# Nanobody substitutions against a DUF4180 domain-containing protein

The target was a DUF4180 domain-containing protein from Eubacteriales.

Target sequence: MKHKILESKDKTKVVRIEDESIVISDEQSFLDLFMTIAYETGENKFIISKDNLTEEFFHLSNKIAGNILQKLINYKMKLAIIGDFSNHESNALNAFIYECNQGNDIFFVESEIEALNRLSNS

Starting nanobody (VHH), numbered sequentially along the chain: QVQLVESGGGLVQPGGSLRLSCAASGFTFEDSLMIWVRQAPGKGPEWIAYIFPDDDTIRDDSTKGRFTISRDNAKNTLYLQMTSLKPEDTALYYCARKDNKTGKFDYRGPGTQVTVSS

Backbone model:
């Protein structure tokens, strides 16, 4: 899969996934992607585009996002998702994004620079 | 020194079975997340199964329940039981360790070859 290694000023390495063919629609597709690239690169901090996630990820009642967060915690992996998160009408989704951004495991950000900064501090 | 050494591969006919072993040394085996991965010629690595320190497991659905990961902490050995083997299972099979402190996969073995051919 297409990816590149980014390095922060403090020498933290982060994997930026740049493969538009990748679709994350459930917990299994998440595991298939991230366990493979974690093994291939040896790294545990990742950046993807919101465009790699299907709409199902953002419907919290299906528990996809919550289960993925639990797997990130359990596997000691960190993830930043780049996209526009400013225009959500769901109060539950906005609260979930806010809580995640206060934590250290998954971040919803608007730029690669912000993603790298948050992951280097996690 | 961390070492992982796989064994048990070989040539097997379609429909056959193999049990792969991964002998581990140089770390606290029972506290480590362990993984089986395979790589066919000209392809990227594919994860197969994970086993957690508490022996809980997660498997890739592509094997359709044909492969079972297990561990024997007394022998410091990881296993992959493979059944109903198919030609597409032909690959080099590796075990790897995830470091609990860094969260990174930091060691893997040299692999054991599995060839499924009629």
């Amino acid at each position: 899969m297409k990816h590149k290694i980014l390095e922060s000023k403090d020498k933290t390495k982060v994997v930026r996934i740049e493969d538009e063919s990748i679709v994350i629609s459930d917990e299994q597709s998440f595991l298939d992607l991230f366990m493979t690239i974690a093994y291939e690169t040896g790294e545990n901090k990742f950046i993807i585009s919101k465009d790699n996630l299907t709409e199902e990820f953002f419907h919290l009642s299906n528990k996809i996002a919550g289960n993925i967060l639990q797997k990130l915690i359990n596997y000691k992996m960190k993830l930043a998702i780049i996209g526009d998160f400013s225009n959500h009408e769901s109060n539950a989704l906005n609260a979930f994004i806010y809580e995640c951004n206060q934590g250290n495991d998954i971040f919803f950000v608007e730029s690669e620079i912000e993603a790298l900064n948050r992951l280097s501090n996690s | 020194q961390v070492q992982l050494v796989e064994s048990g591969g070989g040539l097997v006919q379609p429909g056959g079975s193999l049990r792969l072993s991964c002998a581990a040394s140089g770390f606290t085996f029972e506290d480590s997340l362990m993984i089986w991965v395979r790589q066919a010629p000209g392809k990227g690595p594919e994860w197969i199964a994970y086993i957690f320190p508490d022996d809980d497991t997660i498997r890739d659905d592509s094997t359709k329940g044909r492969f079972t990961i297990s561990r024997d902490n007394a022998k410091n050995t990881l296993y992959l039981q493979m059944t109903s083997l198919k030609p597409e299972d032909t690959a080099l099979y590796y075990c790897a360790r995830k470091d609990n402190k860094t969260g990174k996969f930091d060691y893997r073995g040299p692999g054991t070859q599995v060839t499924v051919s009629s």

All structures and binding outcomes described here were computed, and none was measured in the laboratory.

## 1. Y50V/N100V

The first candidate combined Y50V in CDR2 with N100V in CDR3, and predicted binding was about unchanged. The starting design could not be placed reliably on the target, so there were no earlier contacts to compare. In the candidate, V50 lay against target M35, a reasonable hydrophobic pairing, while V100 only grazed target K76. These contacts brought no net advantage, and the starting design remained the parent.

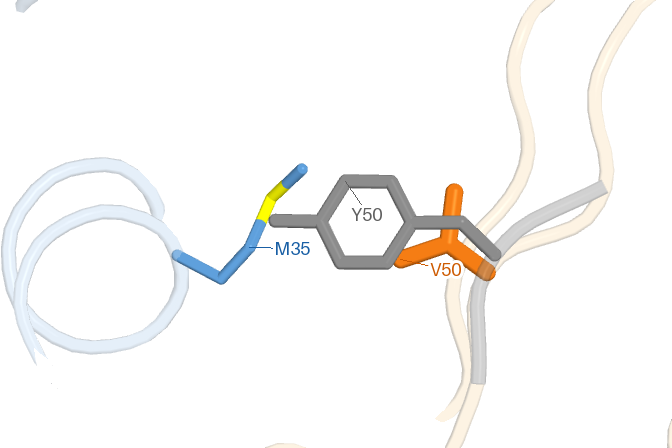
Binder Y50V beside target M35, with the old side chain in gray, the new one in orange and the target in blue. Here and below, any dashes link polar atoms that lie close in one sampled model; the text counts only contacts that most of the models share.

## 2. T102E/K104R

The CDR3 pair T102E/K104R was disfavored by the calculation. It added a negative charge at position 102 and exchanged the lysine at 104 for a bulkier positive group. Neither parent nor candidate had a dependable binding mode, so contacts could not explain the loss or assign it to either substitution. Both were dropped.

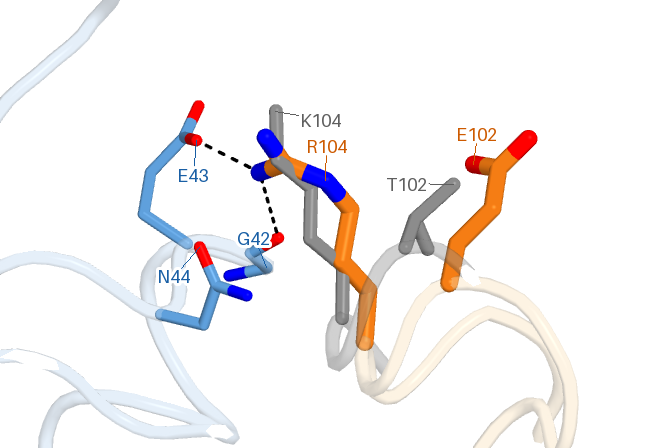
Binder T102E/K104R, with target G42, E43 and N44.

## 3. F52D

With F52D in CDR2, predicted binding was stronger. Where the parent's placement had been uncertain, this candidate adopted a well-defined one, in which D52 formed a hydrogen bond to target Y75. A small polar acceptor may have suited the surroundings of that tyrosine better than a phenyl ring, although removing the bulk could also have helped. The candidate became the parent.

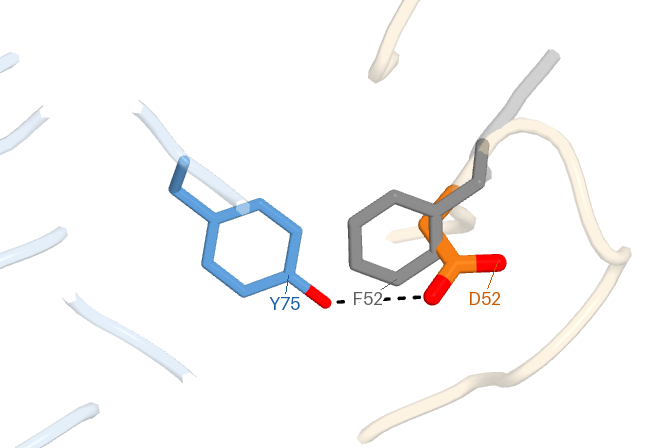
Binder F52D, with target Y75.

## 4. R59L

R59L, also in CDR2, made little difference to the calculation. Both arginine and leucine formed a backbone hydrogen bond to target Q28, and a bond made through the main chain would be expected to survive a change of side chain. Binder I35 also came into contact with target Y39, without evident benefit. The parent kept R59.

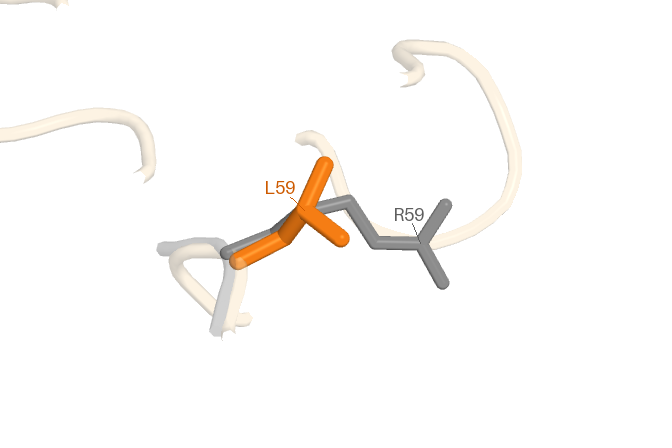
Binder R59L, with no target residue near enough to be drawn.

## 5. K98D/N100G

Introducing K98D/N100G into CDR3 made predicted binding far weaker. In the parent, K98 rested against target Y75 and M77, and N100 lightly brushed target K76. The candidate no longer had a reliable position on the target. Aspartate shortened the side chain at 98 and reversed its charge, while glycine may have loosened the loop, but this candidate could not separate those effects. Neither substitution was retained.

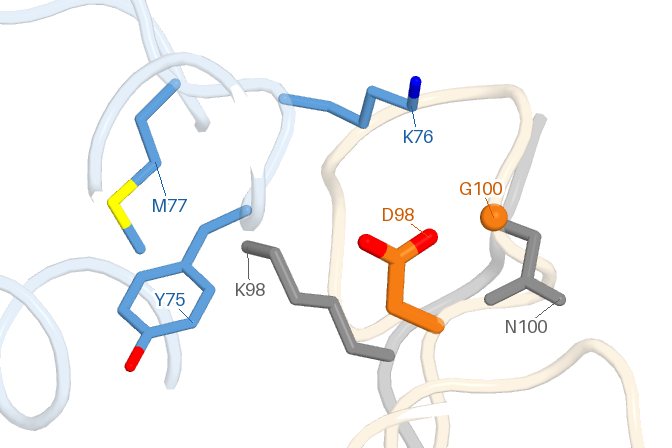
Binder K98D/N100G, with target Y75, K76 and M77.

## 6. L33V

The CDR1 substitution L33V weakened predicted binding. Leucine had leaned on target Y75 and valine did the same, so the contacts did not account for the difference. One possibility is that valine, which branches at the beta carbon next to the backbone, fitted this part of the loop less comfortably. The parent was unchanged.

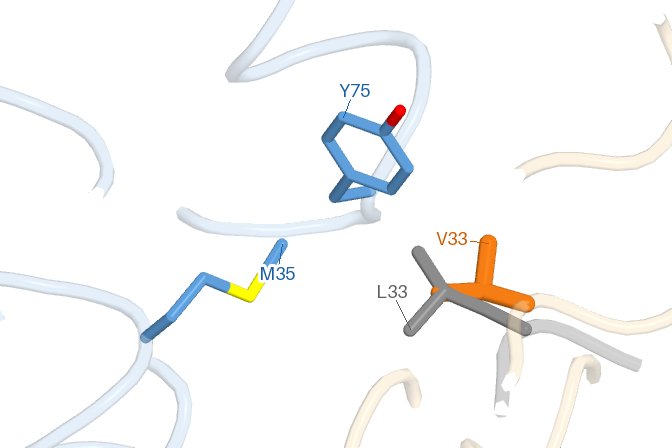
Binder L33V, with target M35 and Y75.

## 7. A96I

A96I, at the base of CDR3, was disfavored by the calculation. The alanine had fitted against target Y39, whereas the larger isoleucine made only marginal contact with it.

The surrounding interface also shifted. Binder V37 lost target Y39, and binder P45 lost target E40. Binder W47 exchanged its packing against target D32 for contact with Y39, while binder K98 gained contact with target M35 and a hydrogen bond to target N44. This suggested that the extra bulk had displaced the target helix from a close fit against the framework. A96 was kept.

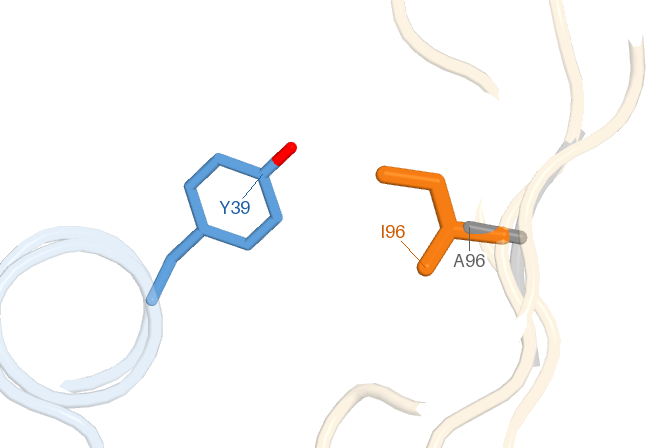
Binder A96I near target Y39, with the old binder laid onto the new pose.

## 8. K98G

Predicted binding was weaker with K98G in CDR3. Glycine made no consistent contact with the target, leaving nothing in place of the lysine's packing against target Y75 and M77. The long hydrocarbon portion of lysine can cover aromatic and sulfur-containing side chains, so its reach may have mattered as much as its charge. That reading also fitted candidate 5, which carried the short D98. The parent retained its lysine.

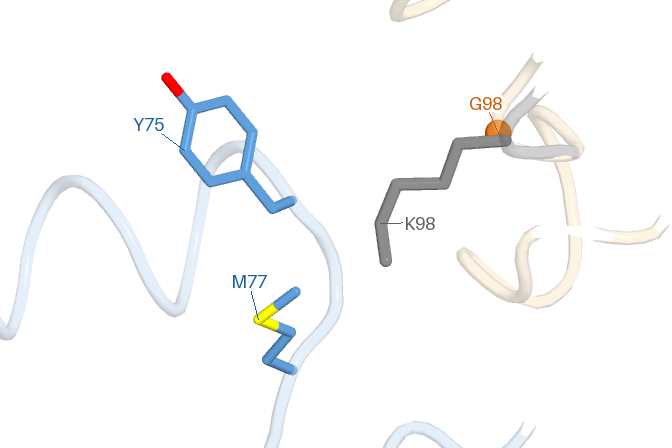
Binder K98G, with target Y75 and M77.

## 9. Y50W/A96S

This candidate paired Y50W in CDR2 with A96S in CDR3, and the calculation disfavored it. Y50 had contacted target M35 and Y75 and hydrogen-bonded to the latter. Tryptophan kept both neighbors and reached target L31, but lost the hydrogen bond. Serine at 96 only skimmed target Y39, where alanine had sat closely.

Elsewhere, binder L33 met target M35, binder W47 hydrogen-bonded to target T36, and binder D52 formed a salt bridge with target K71. Against that, binder P45, W47 and R108 lost their packing with target E40, M35 and Y39, respectively. As in candidate 7, a poorer fit around Y39 may have outweighed the new contacts, although either substitution could have been responsible. Both were discarded.

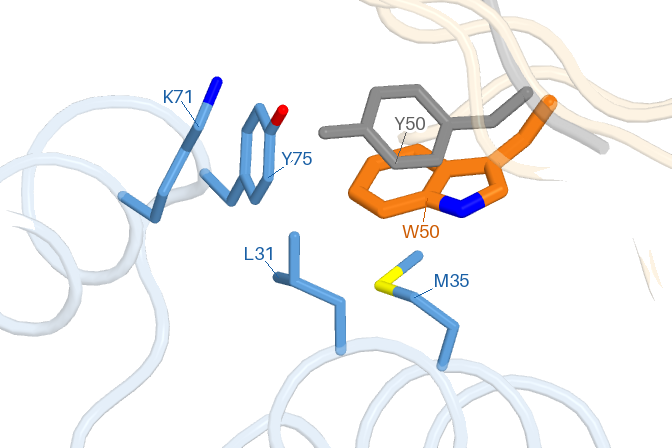
Binder Y50W, with target L31, M35, K71 and Y75.

## 10. K104Y

K104Y in CDR3 was strongly disfavored by the calculation. The parent's lysine lay along the target loop formed by G42, E43 and N44 and made a salt bridge with E43. With tyrosine there, the binder could not be placed with confidence. A neutral ring could not replace the charge pairing, and it was probably also less able to follow the loop's surface. K104 stayed.

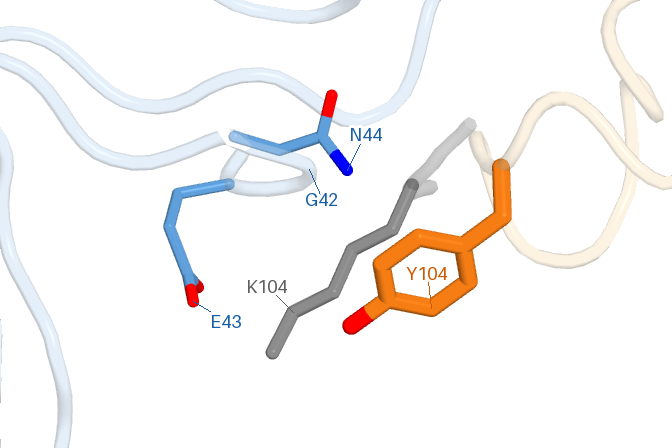
Binder K104Y, with target G42, E43 and N44.

## 11. E30S/L33Y

Together, E30S/L33Y in CDR1 strengthened predicted binding. Position 30 had no persistent target contact as either glutamate or serine. At position 33, leucine's contact with target Y75 gave way to tyrosine resting against target K76. Binder I58 gained contact with target Y75, while binder Y50 lost its hydrogen bond to that residue and binder F105 lost contact with target M35.

The gain could have come from this repacking, or from removing a negative charge from a binder that faced several acidic target residues. The two substitutions were not separated, and both passed into the new parent.

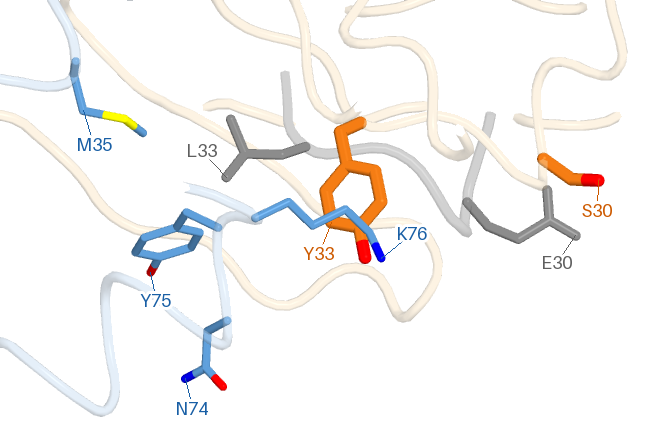
Binder E30S/L33Y, with target M35, N74, Y75 and K76.

## 12. Y33I

Y33I gave weaker predicted binding than the new parent. The tyrosine's contact with target K76 was replaced by a glancing approach of isoleucine to target N74. Binder K98 gained packing against target Y75, but binder W47 lost its hydrogen bond to target D32. Isoleucine is beta-branched like the valine of candidate 6, which added some support to the idea that this shape suited the CDR1 position poorly. It was not carried forward.

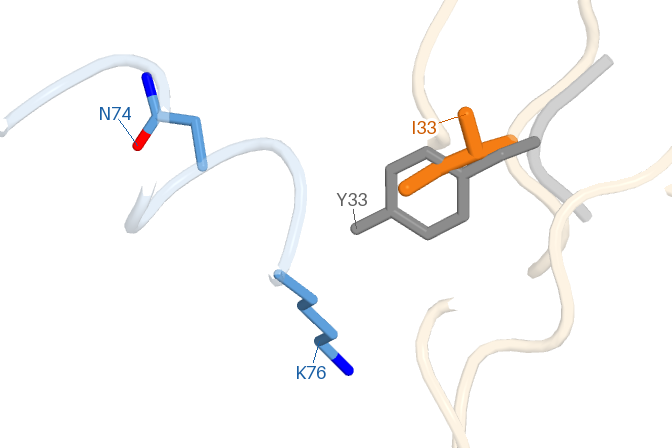
Binder Y33I, with target N74 and K76.

## 13. N100E

After N100E in CDR3, predicted binding stayed roughly level. Asparagine had been at the edge of contact with target K76, and the glutamate made a backbone hydrogen bond to it. No salt bridge appeared, despite the opposite charges. An acid placed near a surface lysine often gains little, because both groups are already well hydrated. The parent kept N100.

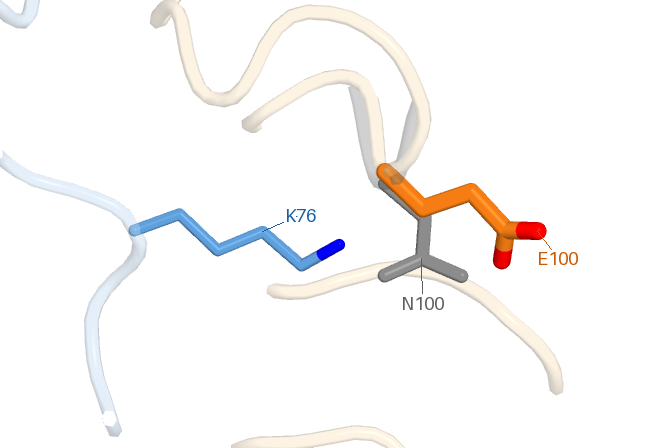
Binder N100E, with target K76.

## 14. I58N/F105A

The combination I58N/F105A, spanning CDR2 and CDR3, left predicted binding much weaker. I58 had nestled against target L31 and Y75, whereas asparagine only brushed target K71 and Y75. F105 had covered target A38 and Y39, whereas alanine scarcely reached those residues and G42. The hydrogen bond from binder W47 to target D32 was also lost.

Each substitution removed hydrophobic packing from a different part of the interface, which plausibly explained the large loss, though their individual shares were unknown. Neither was kept.

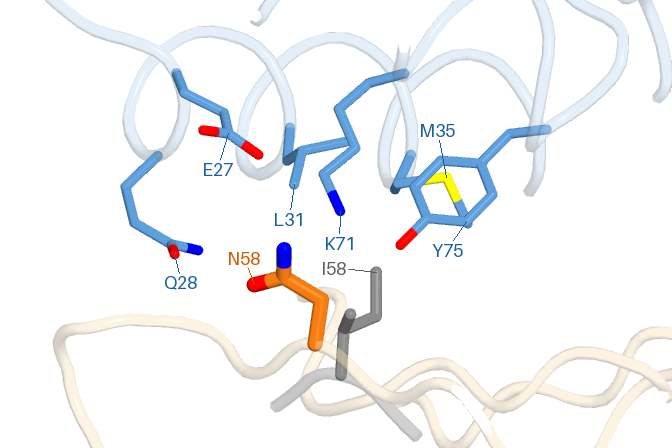
Binder I58N, with target E27, Q28, L31, M35, K71 and Y75.

## 15. K104F

With K104F in CDR3, predicted binding was far weaker. The lysine had contacted target G42, E43 and N44 and paired with the charge of E43, while the phenylalanine candidate had no trustworthy binding mode. The similar result with tyrosine in candidate 10 pointed to what the two substitutions shared: loss of the positive charge and introduction of a rigid ring. The parent again retained K104.

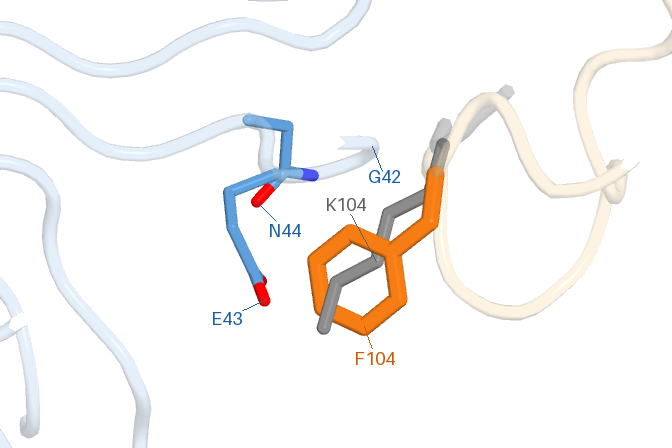
Binder K104F, with target G42, E43 and N44.

## 16. Y33G

Y33G in CDR1 was favored by the calculation. Glycine gave up the tyrosine's contact with target K76 and made no lasting contact of its own. Elsewhere, backbone hydrogen bonds appeared between binder W47 and target T36 and between binder R59 and target Q28. Binder D60 was no longer close to the like charge of target D32. Binder K104 lost its packing against target E43 but kept the salt bridge.

The benefit therefore seemed indirect: removing the side chain may have let the rest of the binder settle more favorably. Size alone could not explain position 33, since valine had fared worse than leucine and isoleucine worse than tyrosine. Glycine, however, shed bulk without adding a beta branch. The substitution was kept.

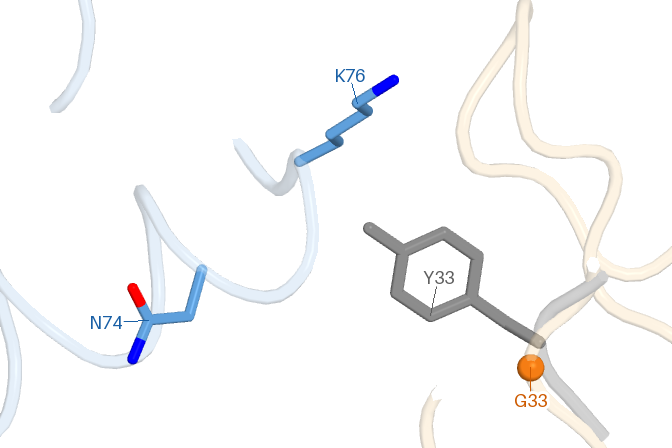
Binder Y33G, with target N74 and K76.

## The final design and what the predictions favored

Candidate 16 was the best overall, with predicted binding far stronger than that of the starting design and a confidently modelled interface. It differed from the start by E30S/L33G/F52D.

Final sequence: QVQLVESGGGLVQPGGSLRLSCAASGFTFSDSGMIWVRQAPGKGPEWIAYIDPDDDTIRDDSTKGRFTISRDNAKNTLYLQMTSLKPEDTALYYCARKDNKTGKFDYRGPGTQVTVSS

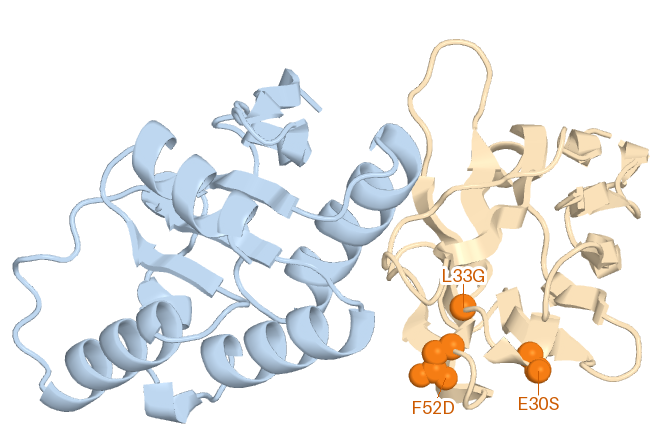
The whole final complex, with the target in pale blue, the binder in pale orange and the side chains that differ from the start as orange spheres.

The predictions favored a binder that covered the target's exposed helical residues with closely fitting nonpolar and aromatic groups. Target Y39 was surrounded by binder V37, P45, A96, F105 and R108, the last of which also hydrogen-bonded to it. Alanine appeared to suit position 96, as candidates carrying isoleucine or serine there were disfavored. Target L31, M35 and Y75 formed a second patch, shared among binder W47, Y50 and I58. Much of this interface came from the framework, including W47's hydrogen bonds to target D32 and T36.

Around the target's loops, the calculation favored long, flexible lysines in CDR3. Binder K104 paired with target E43, and binder K98 hydrogen-bonded to the backbone of target Y75. Binder R59, N100 and T102 made backbone hydrogen bonds with target Q28, K76 and N44, respectively, and the single substitutions tried at 59 and 100 were tolerated. Aspartate was preferred to phenylalanine at binder position 52, and glycine did best at 33, although neither was among the final design's direct contacts.

The predictions argued against aromatic residues at binder position 104, removal of the side chain at 98, extra bulk at 96, beta-branched residues at 33, and losing the large hydrophobic side chains at 58 and 105 together.